User: A phenylalanine juts from a helix of my target, a universal stress protein family member from Paenimyroides, and an 82-residue minibinder is modelled around it.

The target is: MSAVKKVLIPTDFNVKSLNVLLEFLRRNPNDQFEVILAHGYDMSYSFRDLLFYSEYKILKKIQSEEFRESCKLIENTYQSKITKLKFSILTGSTKRYVKNYVEANNIDCIVCCNDYKMKFKSRDSFNLLPYLKATKVEIINIENTQNVVSELEHSEQLADIFLSSVEQ

The starting binder is: SIIEIAIKILEELIEFLEKGPFDRKTREEKAREILERVKEDEKLYNFVKHIYYHSLDIEDDEYEKGLRFLRRLLKEAREEVS

How do they meet?

Expert: That residue, target F47, lies against binder helices 1, 3 and 4, with target L50 and L51 alongside. Binder D57 and E59 form salt bridges with target R96. Every structure and outcome here comes from computed predictions of the interface, not from measured affinity.

User: What happens with Y52->W and H54->I in binder helix 3?

Expert: Binder Y52 has no stable contact, while H54 rests on target Y45. By the model, this mutant is more likely to bind, so it becomes the baseline for further mutations. I54 touches target Y45 and L50, and W52 has no consistent partner. Isoleucine may suit that nonpolar patch, but neither mutation is tested alone.

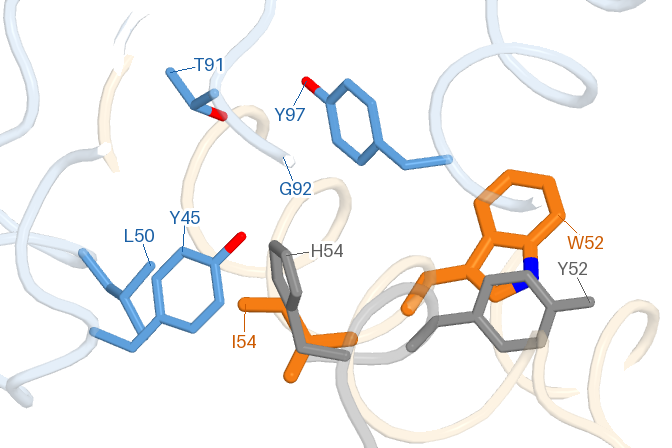
Binder H54->I and Y52->W, with old side chains gray, new ones orange, and target residues including Y45, L50 and Y97 blue. Only one of the repeated predictions is pictured each time, with dashes for its possible hydrogen bonds; the text follows the consensus of the predictions, so the two can differ.

User: And A6->K with K49->F?

Expert: Binder A6, in helix 1, touches target F47 and L51; K49, in helix 3, has no lasting contact. The model finds this mutant more likely to bind, and both mutations carry forward. The binder shifts position, K6 hydrogen-bonds to the backbone of target L51, and F49 nestles against target Y97, N100 and Y101. Binder R32 also pairs with target E103. The aromatic packing plausibly helps, though its share is unknown.

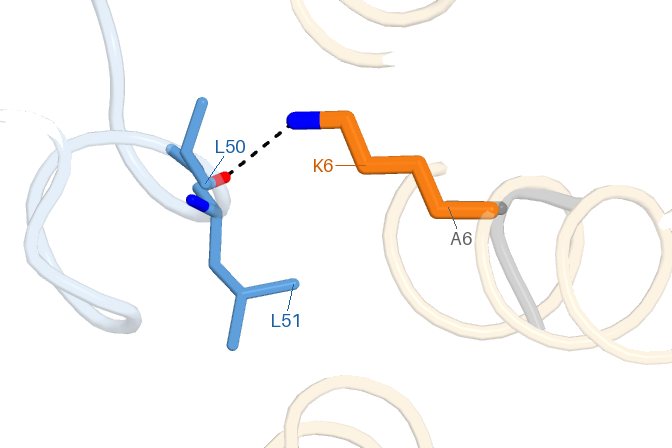
Binder A6->K near target L50 and L51, with the old binder superimposed on the new pose.

User: What about Y45->W in binder helix 3?

Expert: This tyrosine grazes target A104 and N105. Binding is predicted to be less likely, so the baseline stays. The tryptophan packs against target A104, but binder R32 loses its salt bridge and H50 parts from target Y45 and Y53. The larger ring may unsettle its neighbours.

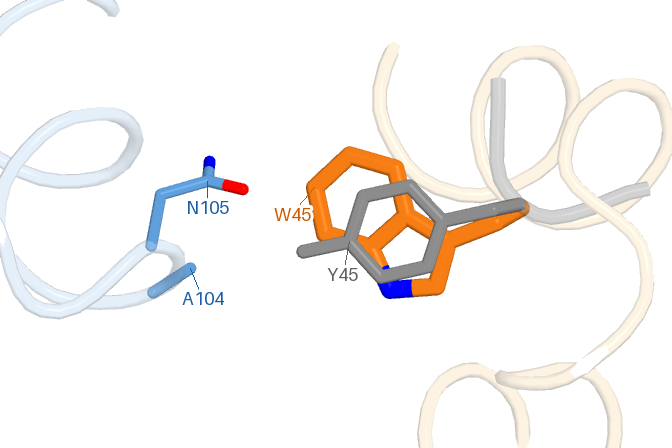
Binder Y45->W beside target A104 and N105.

User: Suppose binder Y45->W comes with Y53->N.

Expert: Binder Y45 skims target A104 and N105, while Y53, on the same helix, lies against target Y45, G92 and Y97. This mutant is far less likely to bind, by the model. W45 again meets target A104, and N53 keeps target Y97 and hydrogen-bonds to N100. That bond probably cannot replace the ring's packing.

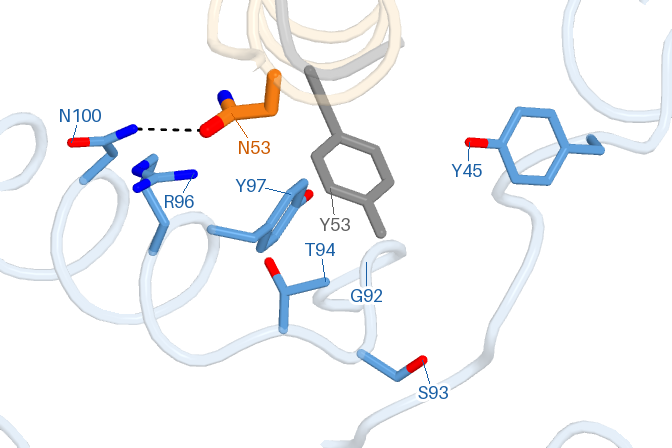
Binder Y53->N among target Y45, G92, Y97 and N100.

User: How do R24->I and E80->D fare?

Expert: Binder R24, in helix 2, sits near the similarly charged target R96. E80, in helix 4, forms a salt bridge with target R48 and touches F52. The model makes binding much less likely. I24 only brushes target R96, and D80 retains both partners. Binder H50 loses target Y45, but the contacts do not really explain so large a drop.

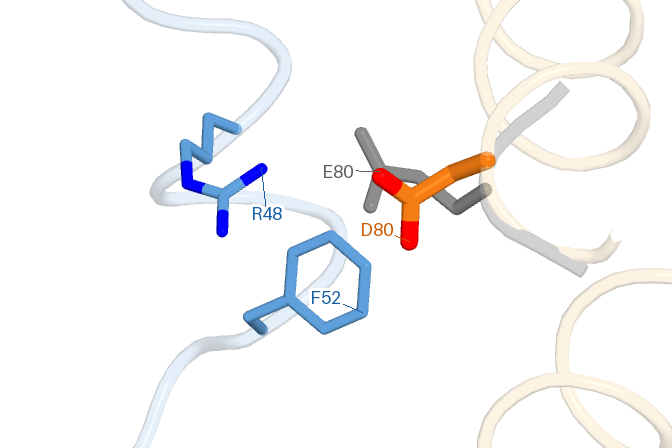
Binder E80->D by target R48 and F52, with the old binder overlaid on the new pose.

User: What does binder Y53->N do alone?

Expert: The tyrosine covers target Y45, G92 and Y97. Without it, the design is far less likely to bind in the model. N53 again touches target Y97 and bonds to N100, while binder H50 loses target Y45 and Y53. This mutation suffices for a large loss, suggesting that the ring also supports neighbouring contacts.

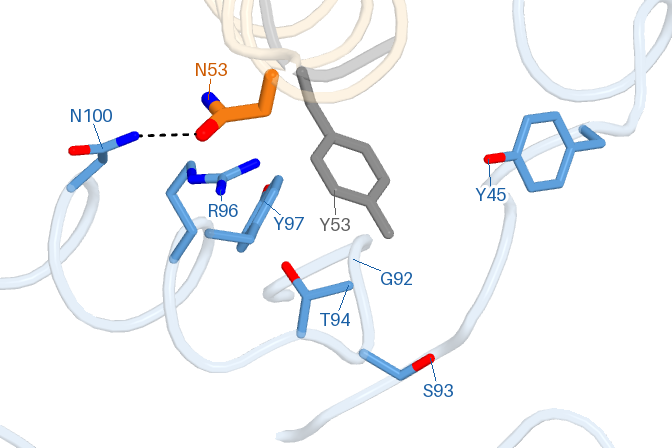
Binder Y53->N with target Y45, G92, Y97 and N100.

User: And binder W52->F together with Y53->E?

Expert: In the baseline, W52 leans on target N100, and binder Y53 on target Y45, G92 and Y97. Predicted binding becomes much less likely. The mutant has no reliable placement from which to read contacts. A carboxylate on that aromatic surface could be costly, though F52 may contribute.

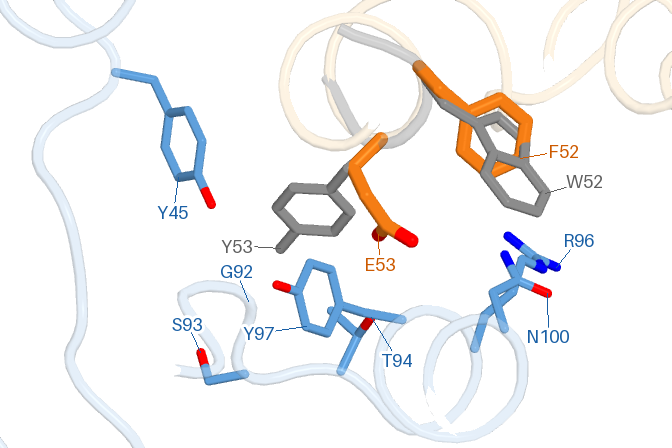
Binder Y53->E and W52->F, overlaid on the earlier pose, near target Y45, Y97 and N100.

User: What comes of I3->L and H50->I?

Expert: Binder I3, in helix 1, touches target F52. H50, in helix 3, fits among target M43, Y45, L50 and Y53 and hydrogen-bonds to T91. The model rates this mutant less likely to bind. L3 just grazes target L51, and I50 keeps only target Y53. Isoleucine lacks histidine's flat ring and polar nitrogens, which may account for part of the loss.

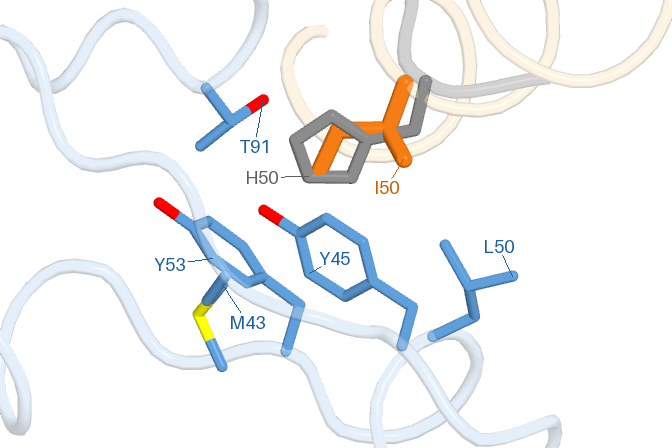
Binder H50->I amid target M43, Y45, L50, Y53 and T91.

User: How about F49->N with D57->S?

Expert: Binder F49 contacts target Y97, N100 and Y101. D57, in a loop, makes a salt bridge with target R96 and a hydrogen bond to N100. By the model, binding is far less likely, and the binder cannot be placed with confidence. Losing the ring, the charge pair or both could be responsible.

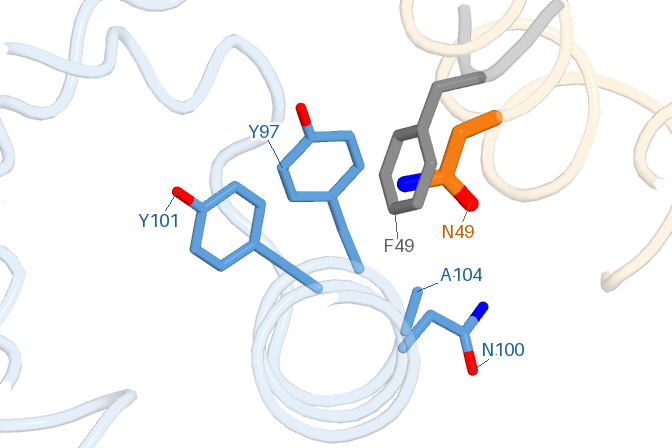
Binder F49->N facing target Y97, N100, Y101 and A104.

User: What does E80->Y do?

Expert: Binder E80 pairs with target R48 and touches F52. The mutant is more likely to bind, according to the model, and becomes the baseline. Y80 hydrogen-bonds to target R48 and packs against L51 and F52. Elsewhere, binder F49 gains target A104, and I51 gains target L50. Tyrosine seems to suit this mixed surface by covering nonpolar side chains while still offering arginine a polar partner.

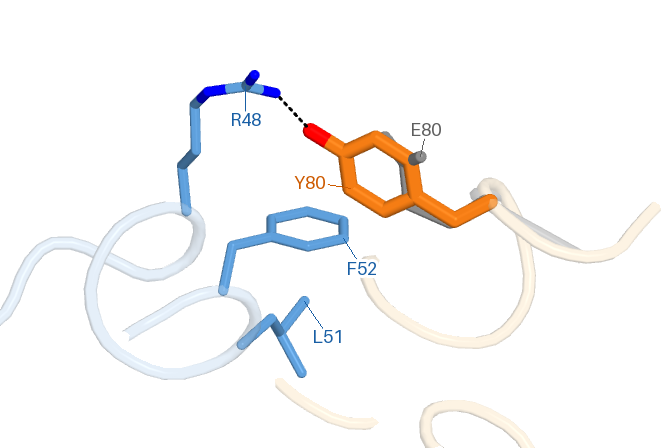
Binder E80->Y beside target R48, L51 and F52.

User: And E42->Q plus A77->K?

Expert: Binder E42, in helix 3, lies near another acid, target E55, and A77, in helix 4, touches target L51. The model judges this pair far less likely to bind and yields no dependable arrangement. A long, charged lysine may fit poorly against that leucine, outweighing any relief of repulsion.

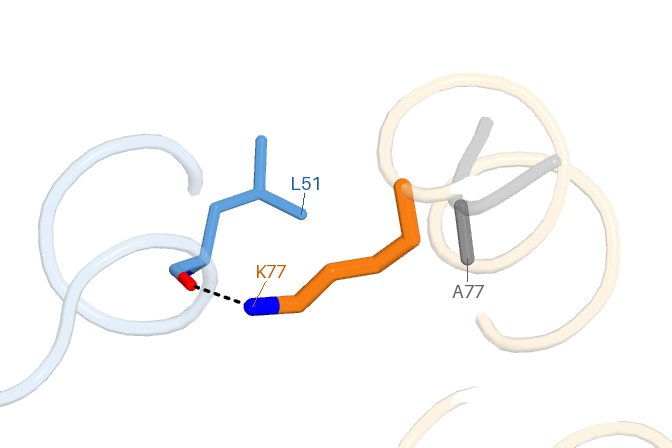
Binder A77->K next to target L51.

User: What if F49->L accompanies A77->I?

Expert: Binder F49 spans target Y97, N100, Y101 and A104, and A77 meets target L51. Binding comes out much less likely in the prediction, with the binder's position unresolved. Both replacements are hydrophobic, so shape probably matters: leucine lacks the flat ring, and isoleucine may crowd alanine's space.

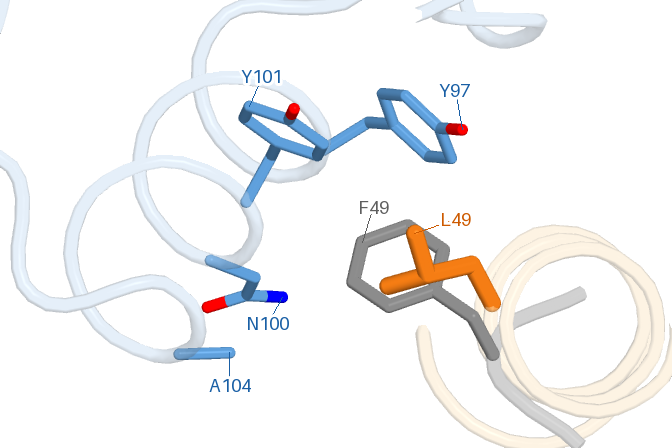
Binder F49->L against target Y97, N100, Y101 and A104.

User: How does binder Y53->N behave with Y80 present?

Expert: Binder Y53 now packs against target Y45, R96 and Y97, with a hydrogen bond to T94 and a backbone hydrogen bond to R96. The mutant is far less likely to bind, by the model. N53 holds only target Y97 and N100, and binder R32 loses its salt bridge. Asparagine again appears too small to span this surface.

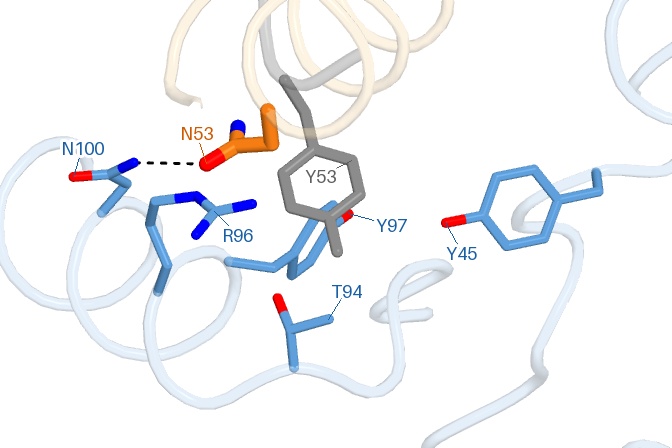
Binder Y53->N among target Y45, T94, R96, Y97 and N100.

User: What about H50->Y and L73->Y?

Expert: Binder H50 sits among target M43, Y45, L50 and Y53, bonded to T91, while L73, in helix 4, touches target F47 and L51. The model considers this mutant much less likely to bind and gives no trustworthy complex. Either tyrosine could be too bulky for its site.

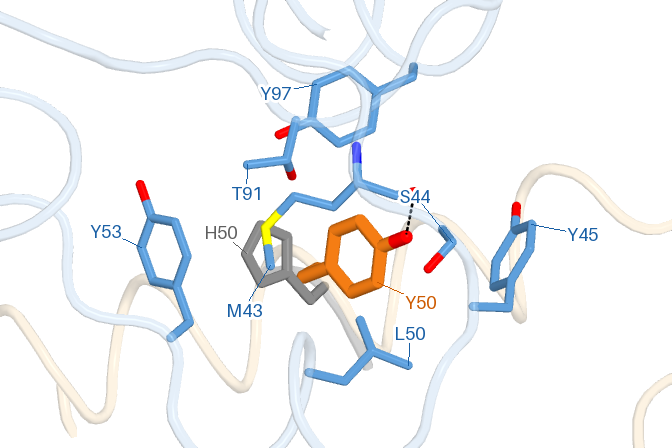
Binder H50->Y with target M43, Y45, L50, Y53 and T91.

User: And E42->D with Y80->L?

Expert: Binder E42 is close to target E55, and Y80 engages target R48, L51 and F52. By the model, the result is far less likely to bind. D42 has no regular partner, and L80 retains only target F52. Losing tyrosine's reach and hydrogen bond is a plausible cause, though the two mutations are not separated.

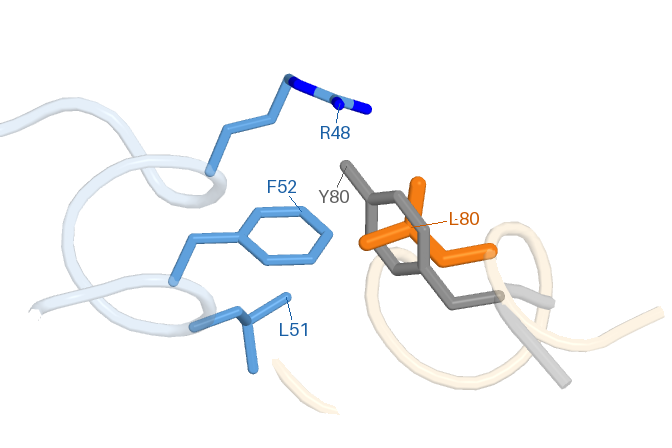
Binder Y80->L near target R48, L51 and F52.

User: What happens with W52->L?

Expert: Binder W52 rests on target N100. Leucine here makes binding much less likely in the model. L52 makes no stable contact, binder F49 loses target A104, and H50 loses target Y45. The broad tryptophan ring may steady helix 3 against the target more than its modest contact suggests.

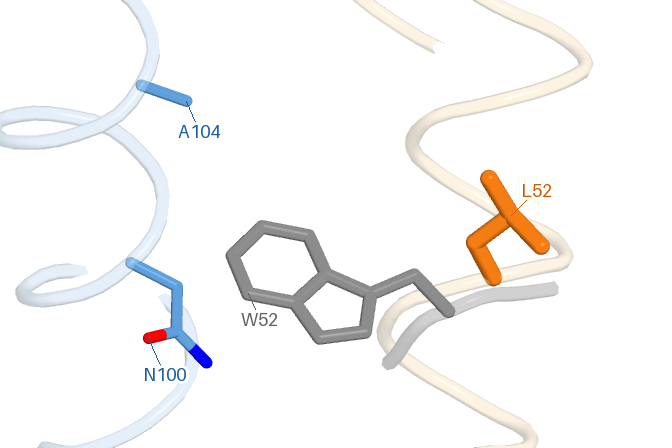
Binder W52->L by target N100 and A104.

User: How do I3->E and K6->V turn out?

Expert: Binder I3 touches target F52, and K6 bonds to the backbone of target L51. The prediction is a mutant far less likely to bind. E3 merely skims target L51, and V6 packs against target F47 without the hydrogen bond. That missing bond, or an acid beside a nonpolar patch, may be the cost.

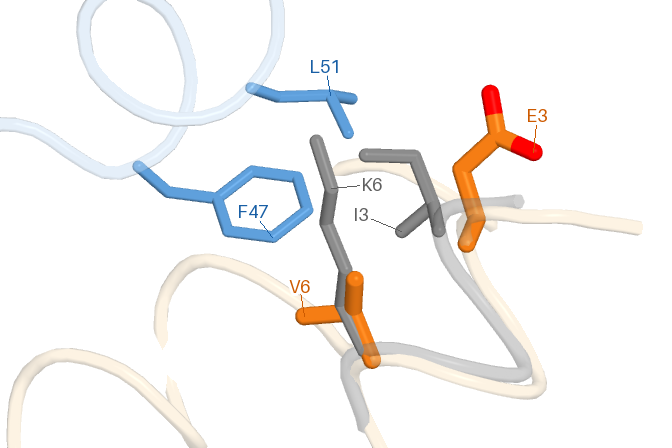
Binder K6->V and I3->E near target F47 and L51, with the old binder superimposed on the new pose.

User: And I51->T?

Expert: Binder I51, in helix 3, lies against target L50. With threonine, the model finds binding far less likely. T51 loses that contact, and binder Y53 loses its hydrogen bond to target T94. A smaller, polar side chain probably loosens the hydrophobic packing that positions this helix.

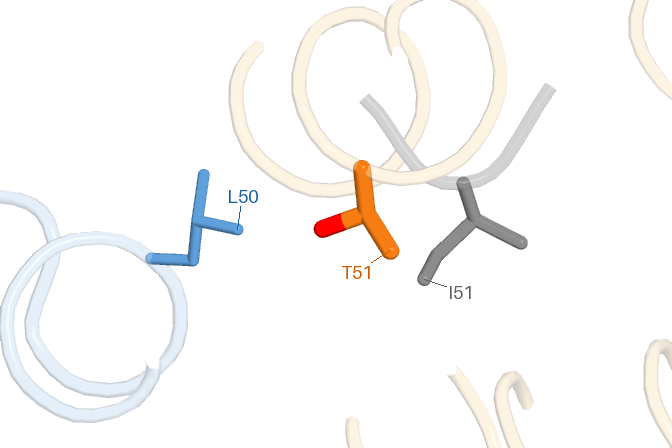
Binder I51->T beside target L50.

User: Which design is best overall?

Expert: It is the baseline carrying A6->K, K49->F, Y52->W, H54->I and E80->Y. By the model, it is far more likely to bind than the starting design, and its interface is confidently predicted.

Its sequence is: SIIEIKIKILEELIEFLEKGPFDRKTREEKAREILERVKEDEKLYNFVFHIWYISLDIEDDEYEKGLRFLRRLLKEAREYVS

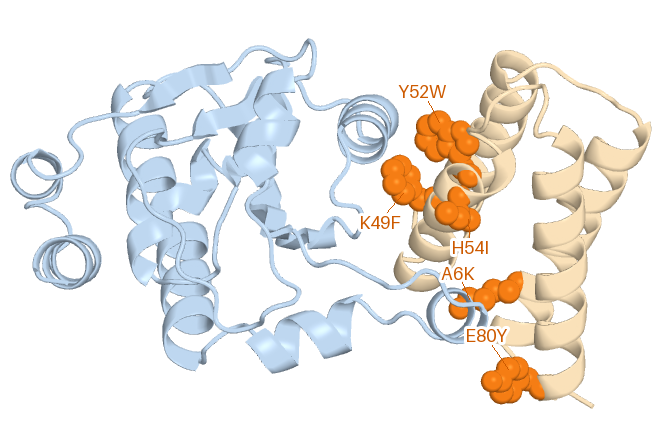
The whole final complex, with the target pale blue, the binder pale orange, and side chains that differ from the start as orange spheres.

User: So what does this target want from a binder?

Expert: The predictions favor a row of rings on binder helix 3: F49 against target Y97 and Y101, H50 among target M43, Y45, L50 and Y53 with a bond to T91, W52 on target N100, and binder Y53 spanning target Y45, R96 and Y97. Beside them, nonpolar I51 and I54 cover target L50 and Y45.

On helix 4, binder F69, L73 and small A77 meet the hydrophobic patch of target F47, L50 and L51, while Y80 combines packing with a hydrogen bond to target R48. The favored design also keeps binder I3 on target F52, K6 bonded to the backbone of target L51, and D57 paired with target R96.

Single mutations give the clearest support for binder I51, W52, Y53 and Y80, and for tyrosine over tryptophan at binder position 45; the rest is inferred from paired mutations or contacts alone. The predictions disfavor shrinking the interface rings, replacing nonpolar packing residues with polar or charged ones and, less certainly, adding bulk at binder positions 50, 73 and 77.